Side-chain variants of a minibinder against an Intrasporangiaceae glutathione S-transferase domain protein

The surface covered by the minibinder consisted of a patch of aromatic side chains, bordered by acidic residues and by loops with exposed backbone. It belonged to a glutathione S-transferase domain protein from Intrasporangiaceae, which the 93-residue helical binder met mainly through its first helix.

Target sequence: MIHHVTAPETWAKAVEDDTFTESTLGRSLEDEGFIHCCEEDQLGFVLTNFYAGVDHDLVLLTIDPALLTAPLVREVGNPETGEQFPHIYGALNPSAVVATELLHPPHTGQGNVGSR

Starting binder sequence: NAGGEETPAQRERRRRHLQELFFYNQLVSNIARQNAGSRRVRELVREYEALIRELRALSGRAHARPRDEDALLAEIEAVVRAIRDVAREIARQ

The predicted pose of the binder on its target:
Amino acid sequence: MIHHVTAPETWAKAVEDDTFTESTLGRSLEDEGFIHCCEEDQLGFVLTNFYAGVDHDLVLLTIDPALLTAPLVREVGNPETGEQFPHIYGALNPSAVVATELLHPPHTGQGNVGSR
Amino acid sequence: NAGGEETPAQRERRRRHLQELFFYNQLVSNIARQNAGSRRVRELVREYEALIRELRALSGRAHARPRDEDALLAEIEAVVRAIRDVAREIARQ
Repeated sequence: MIHHVTAPETWAKAVEDDTFTESTLGRSLEDEGFIHCCEEDQLGFVLTNFYAGVDHDLVLLTIDPALLTAPLVREVGNPETGEQFPHIYGALNPSAVVATELLHPPHTGQGNVGSR
Repeated sequence: NAGGEETPAQRERRRRHLQELFFYNQLVSNIARQNAGSRRVRELVREYEALIRELRALSGRAHARPRDEDALLAEIEAVVRAIRDVAREIARQ
């Protein structure tokens, strides 16, 4: 399973529209070219380093890659380490999201940019 | 295609630059949110954002006319290095 973090209202809209087109908070798929995701063991790093400063609720999407309608590419996502991250090159079909979890601040995933 | 077709090597460089941009943009945005009261962080973020705008302009020119990329490559790489340096400085705050 892979994961994506977004705003609850963004996810609610995507369910209504039957398509999800946000790459990161406030940045569209059109602007960025893909949707950023992570593996389960990368989630702590992502929450700590990209979301710890967010003072509102988030939603964690759990995505089954076998259900995706757009291409999934694993490629370098952390230029400091060369660590690869899964990227979806196209819209995320909500039917590929098999679970959601509401996340409350503070968003702390145990890691930080300098700890690895 | 007035500037020619993008080669596989040019496409891969553009992809790598975009990936690096996404990483540092997310990192910098999070640190800025955590340190909104810091004058030093605000100054560094303004410098970062200016460098990002410069890179997007250079990359846009190269993407629109792939034959021109070689002439722009040194300038693009210098801006990418500056972006890394500023992002790392922000991360140390």

The target's aromatic patch included F34, H36, F45 and F50. Beside it lay a strand bearing E75, a loop bearing P79 and E80, and the stretch from T48 to V54, where a helix ended in a loop. All structures and binding outcomes were predicted by computation, and none was measured. Each mutant was made from the current lead, the best design up to that point, and compared with it.

1. F22V/F23I replaced two rings on helix 1. Binder F22 had rested against target E32, F34 and H36, and binder F23 against target F45, F50, N78 and P79. With both mutations, the binder was predicted to be a far looser partner. No reliable binding arrangement emerged. The smaller, branched side chains may have fitted the surface poorly, although this mutant could not separate their effects.

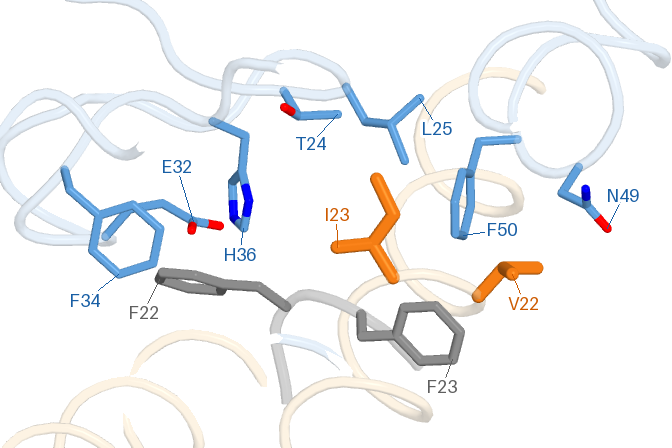
The F22V/F23I site near target F34, H36 and F50, with old side chains in gray, new ones in orange and target residues in blue. In every panel, a dashed line is a polar contact in that particular model; the text goes by what most predictions agree on, which may be fewer bonds.

2. Q19S shortened a helix 1 glutamine that had touched target F34 and E75 and hydrogen-bonded to E75, H87 and Y89. In silico, affinity improved, and the mutant became the current lead. S19 bonded instead to the backbone of target V76, while binder R15 settled against target Y89. A small polar residue may have let the helix sit more comfortably beside the strand.

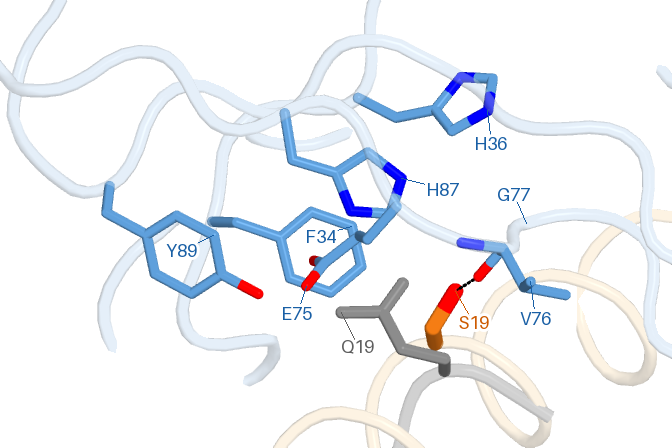
Q19S with target E75, V76, H87 and Y89.

3. L27K put a charge on helix 1 where leucine had only grazed target N49 and F50. Predicted binding was reduced, and leucine was kept. Lysine made the same marginal contacts, which left the decline unexplained.

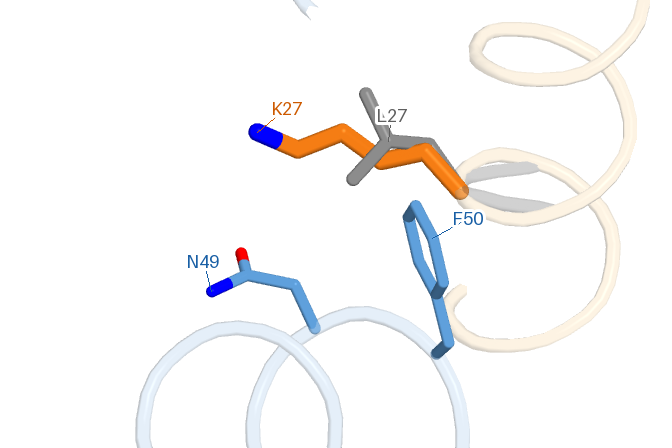
L27K beside target N49 and F50.

4. N30W replaced a helix 1 asparagine that had hydrogen-bonded to the backbone of target T48, N49, A52 and G53 and lain against N49, F50 and Y51. The computed effect on binding was strongly unfavorable, and the mutant was discarded. It could not be placed reliably on the target. Tryptophan was probably too bulky and could not reproduce the amide's paired donor and acceptor.

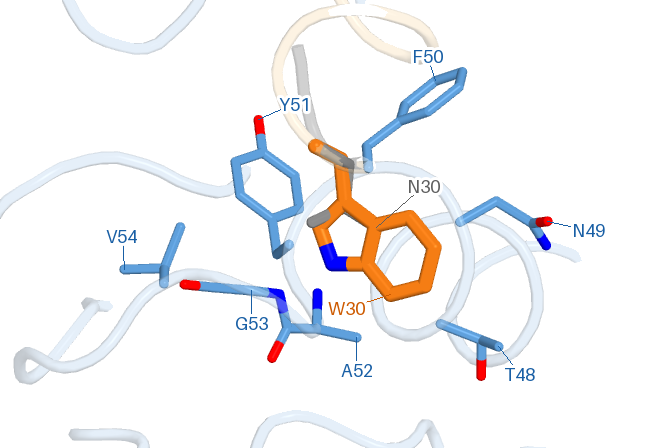
N30W superimposed on the earlier design's pose, with target T48 through V54.

5. N30H exchanged the same backbone-binding asparagine for a small polar ring. This mutant was expected to bind far less avidly than the current lead and was set aside. Histidine still touched target N49, F50 and Y51, but the original backbone bonds gave way to one with F50. Binder S19 also lost target V76, and binder R33 lost target G53 and V54. Polarity apparently did not suffice without asparagine's geometry.

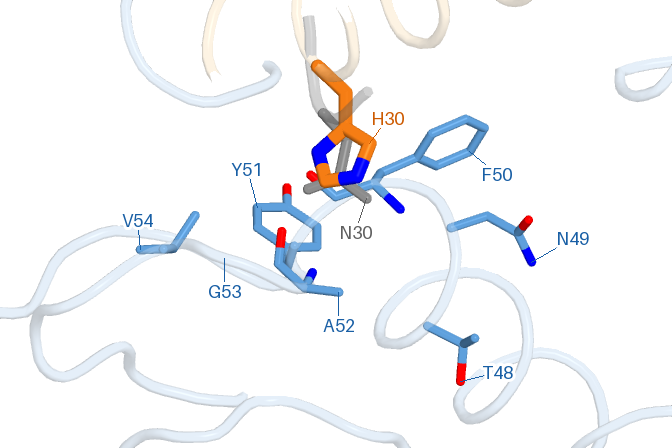
N30H with target residues T48 through V54.

6. R15M removed the charge from a helix 1 residue that leaned on target Y89. Modelled binding was weaker, so arginine stayed. Methionine preserved the Y89 contact. The cost may have been electrostatic, since R15 had formed a salt bridge with target E75 in the starting design.

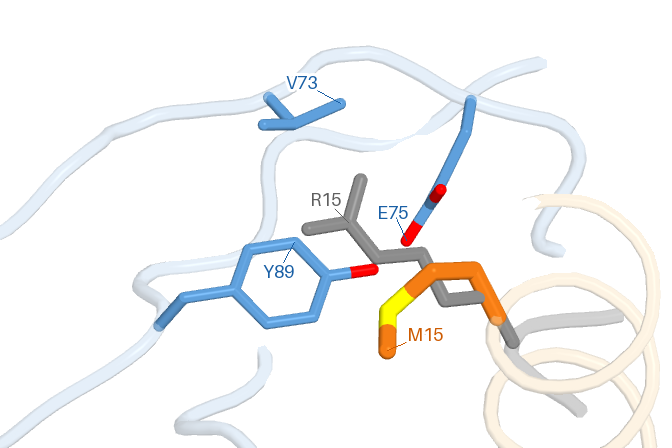
R15M near target V73, E75 and Y89.

7. E20W/N30H altered a helix 1 glutamate lying against target P79, together with the asparagine bonded to the target backbone around N49. The pair was predicted to make the binder a much looser partner and was dropped. No dependable model of the complex resulted. N30H alone had been very damaging, so the contribution of E20W remained unknown.

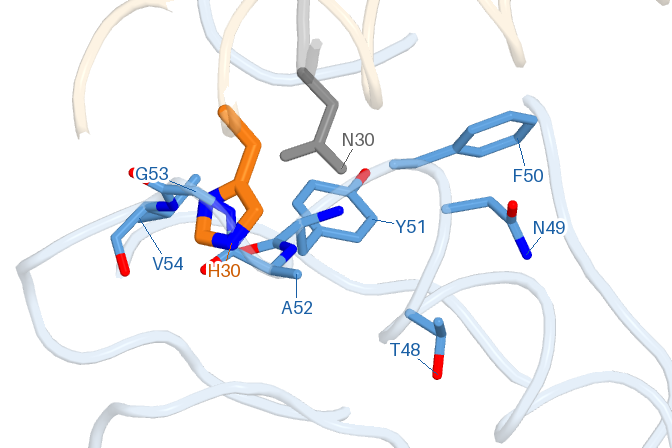
N30H from the double mutant, overlaid on the earlier design's pose beside target T48 through V54.

8. L18R placed a long cationic side chain on helix 1 where leucine had scarcely reached target E32 and F34. Computed affinity rose, and this mutant became the current lead. R18 lay along target E32, G33 and F34 and hydrogen-bonded to the E32 backbone. Its reach and polar tip probably suited this acidic edge.

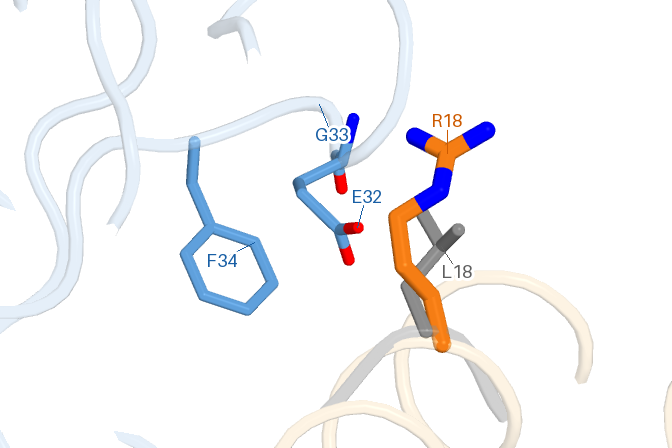
L18R with target E32, G33 and F34.

9. F22Y added a hydroxyl to the binder ring that now contacted target T24, E32, F34 and H36. Predicted binding was essentially unchanged, and the mutation was not adopted. Tyrosine kept all these partners except E32, suggesting that the hydroxyl was accommodated but added little.

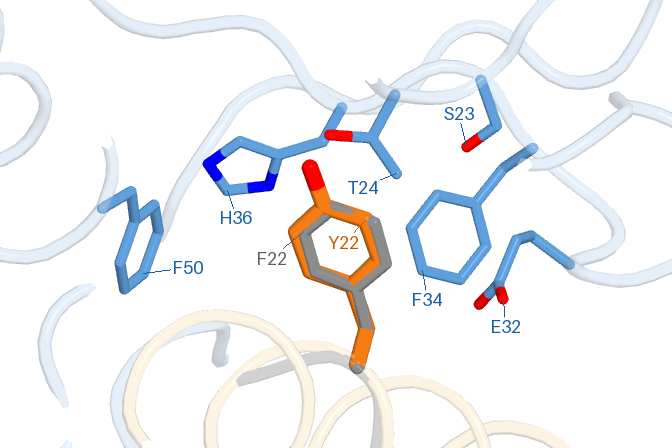
F22Y among target T24, E32, F34 and H36.

10. L21V/F22G shortened a helix 1 leucine with no persistent target contact and removed the ring that lay on target T24, E32, F34 and H36. The computed effect was favorable, and both mutations were carried forward. G22 only brushed the target, but binder N25 now touched target R27 and bonded to E32, while binder Q26 bonded to target H36. Binder R56 no longer sat near the like-charged target R27, and binder N30 lost its bond to target T48. Removing the ring may have let polar neighbors approach, though neither mutation was tested alone.

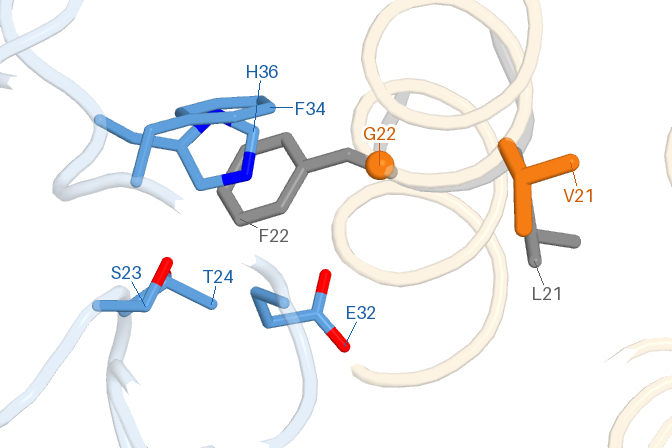
L21V/F22G with target T24, E32, F34 and H36.

11. Y48H changed a helix 2 tyrosine that made no lasting contact with the target. The mutant was expected to bind about as well as the current lead, which was retained. Histidine also stayed off the interface, and a new salt bridge between binder R56 and target D31 brought no evident benefit.

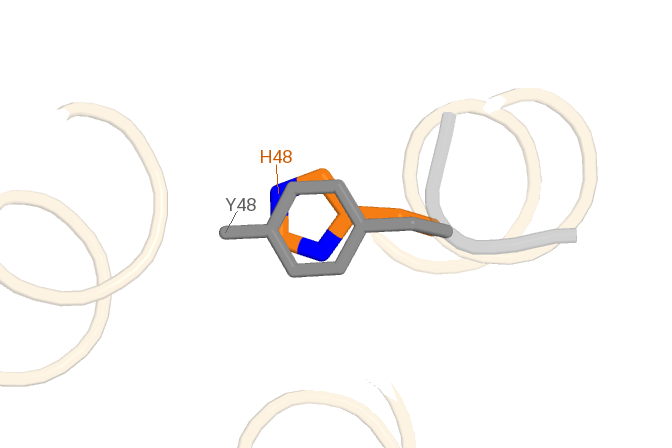
Y48H, with no target residue close enough to be drawn.

12. F23L substituted an aliphatic side chain for the binder ring seated among target F45, F50, G77, N78 and P79. Modelled binding was far weaker, and phenylalanine was kept. The mutant found no well-defined position on the target. This site probably needed a broad, flat ring, whose loss could also account for the result of F22V/F23I.

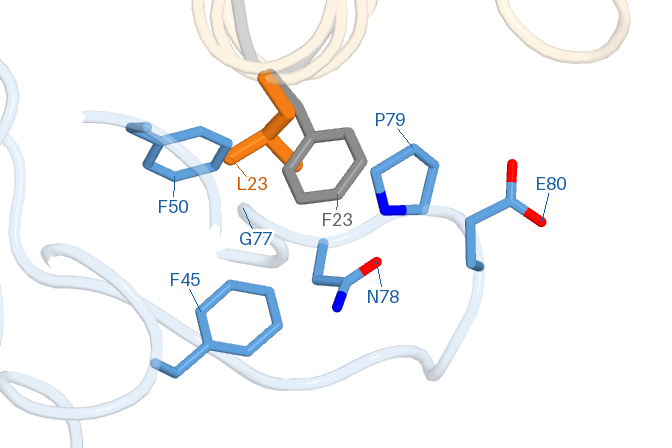
F23L superimposed on the earlier design's pose, with target F45, F50, N78 and P79.

13. R56K conserved the charge of a helix 2 residue in glancing contact with target D31. The binder was predicted to remain a comparable partner, and arginine stayed. Lysine formed a salt bridge with D31, but such peripheral ion pairs may gain little over interactions with water.

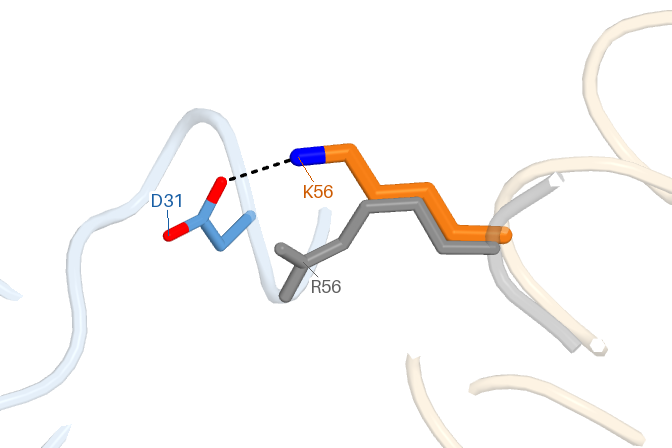
R56K beside target D31.

14. R18L/I52V restored leucine where binder R18 by now touched only target G33, and trimmed a helix 2 isoleucine away from the interface. In silico, affinity improved, making this mutant the current lead. L18 rested on target F34, binder S19 gained hydrogen bonds to target E75 and H87, and V52 made no stable target contact. The preference at position 18 may have shifted once binder F22 no longer covered target F34, but I52V could also have contributed.

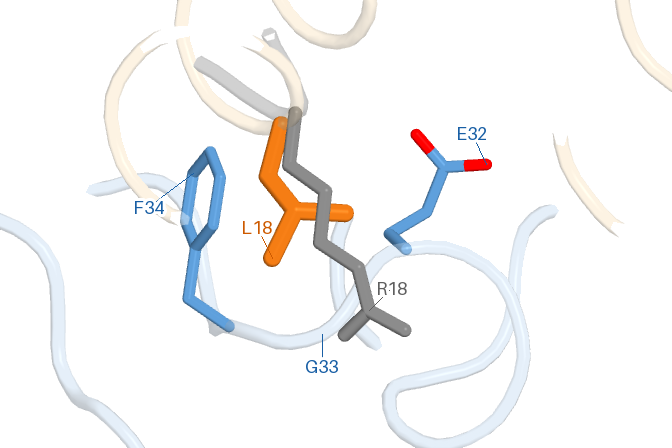
R18L with target E32, G33 and F34.

15. L55F enlarged a helix 2 residue that did not consistently touch the target. Predicted binding was reduced, and the mutation was discarded. F55 likewise stayed off the target, yet binder S19 lost its bonds to target E75 and H87, and binder Y24 its bond to target E80. New contacts from binder N25 and R84 to target E32 and E80, respectively, apparently did not compensate. The larger ring may have shifted the binder's helices.

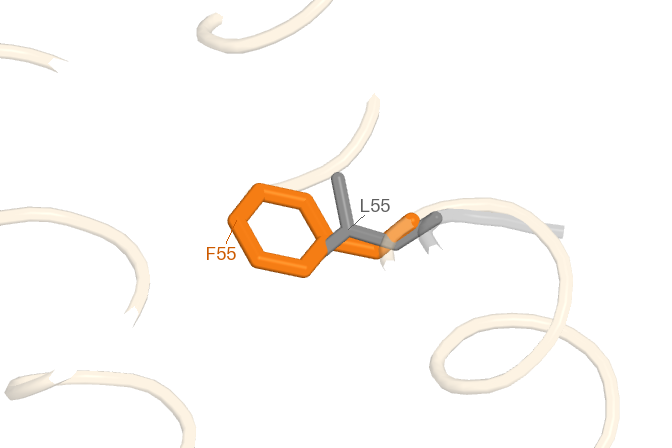
L55F, with no target residue within drawing distance.

16. Y48H was made again in the updated lead, where this binder tyrosine still lacked a regular target partner. The computed effect was neutral, and tyrosine remained. Histidine gained no partner either, although binder R15 now touched target E75. The position appeared to tolerate either ring.

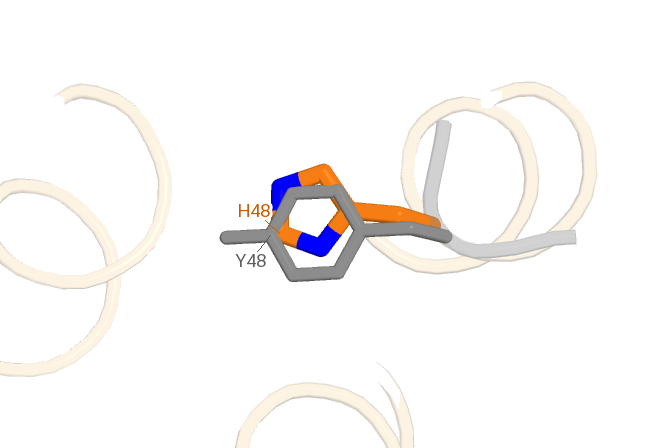
Y48H in the updated lead, with no target residue near enough to show.

17. L27K was also repeated, with binder L27 now resting on target F50. The mutant was expected to bind about as avidly as the current lead and was not adopted. Lysine kept the F50 contact, presumably through its methylene chain, and binder R15, F23 and N25 gained contacts with target E75, E80 and E32, respectively. The earlier penalty thus seemed to depend on the surrounding sequence.

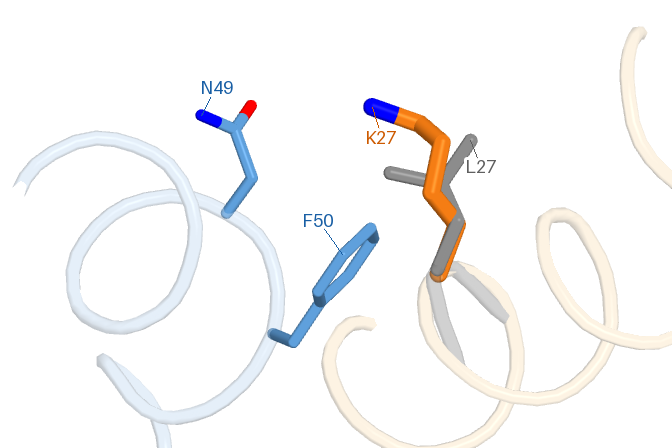
L27K in the updated lead, beside target N49 and F50.

18. N25Y/N30V replaced two helix 1 asparagines. N25 had touched target R27 and bonded to E32, while N30 had bonded to the backbone of target N49, A52 and G53. Modelled binding was far weaker, and both asparagines were kept. Y25 retained only R27, and V30 touched only target F50. Binder S19 lost its bonds to target E75 and H87, although new contacts appeared with target L25, V73 and E75. Loss of N30 was a plausible cause given the earlier mutants, but N25Y was not tested separately.

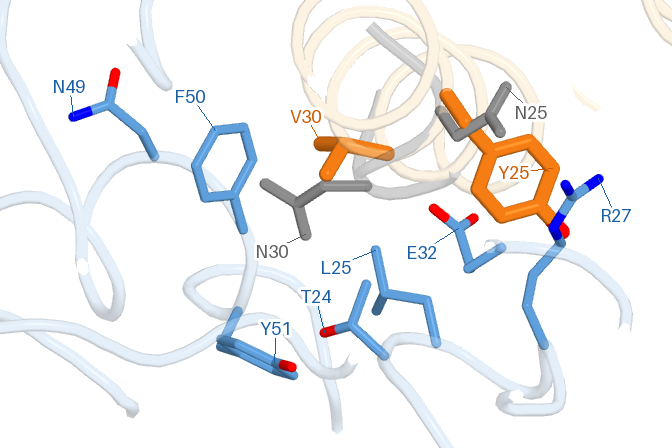
N25Y/N30V with target R27, E32, N49 and F50.

19. R88Q neutralized a helix 3 arginine that formed a salt bridge with target E80. The binder was predicted to be an essentially unchanged partner, and the current lead stood. Glutamine hardly reached E80, while binder R15 gained contact with target E75. The salt bridge therefore appeared dispensable.

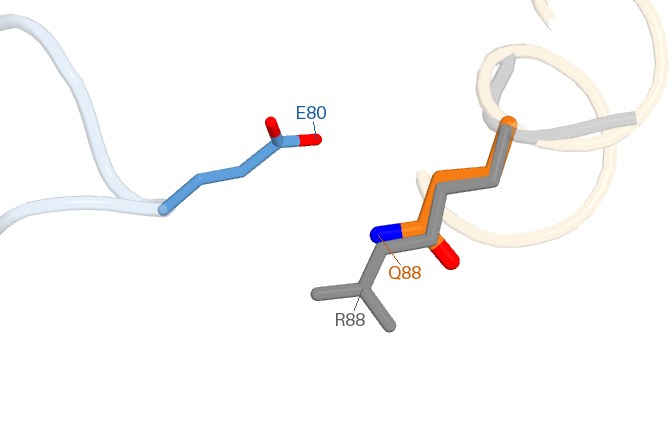
R88Q near target E80.

The best design overall was mutant 14, which differed from the start by Q19S/L21V/F22G/I52V. It ranked far above the starting design in predicted binding, and its interface was modelled with confidence.

Final binder sequence: NAGGEETPAQRERRRRHLSEVGFYNQLVSNIARQNAGSRRVRELVREYEALVRELRALSGRAHARPRDEDALLAEIEAVVRAIRDVAREIARQ

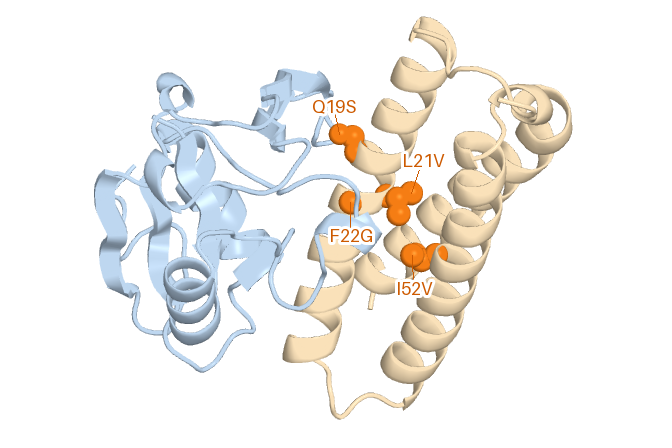
The whole final complex, with the target in pale blue, the binder in pale orange and side chains that differ from the start as orange spheres.

Taken together, the predictions favored a binder anchored at two positions on helix 1. Position 23 called for phenylalanine, seated between target F45, F50 and the G77 to P79 loop. Position 30 called for asparagine, whose compact amide bonded to the backbone of target N49, A52 and G53. Every mutant that altered either anchor fared far worse, even when the replacement was similarly hydrophobic or polar.

Around these anchors, the predictions favored arginine at binder position 15 and a small hydrogen-bonding serine at 19, beside target E75, V76 and H87. Glycine at 22, introduced with valine at 21, was accompanied by bonds from binder N25 and Q26 to target E32 and H36. Position 18 suited arginine while F22 was present, whereas the best design combined leucine there with valine at 52. Changes to the peripheral salt bridges at binder positions 56 and 88 mattered little, and lysine at 27 offered no advantage. The changes to avoid, on these predictions, were methionine at 15, added bulk at 55 and, above all, replacement of F23 or N30.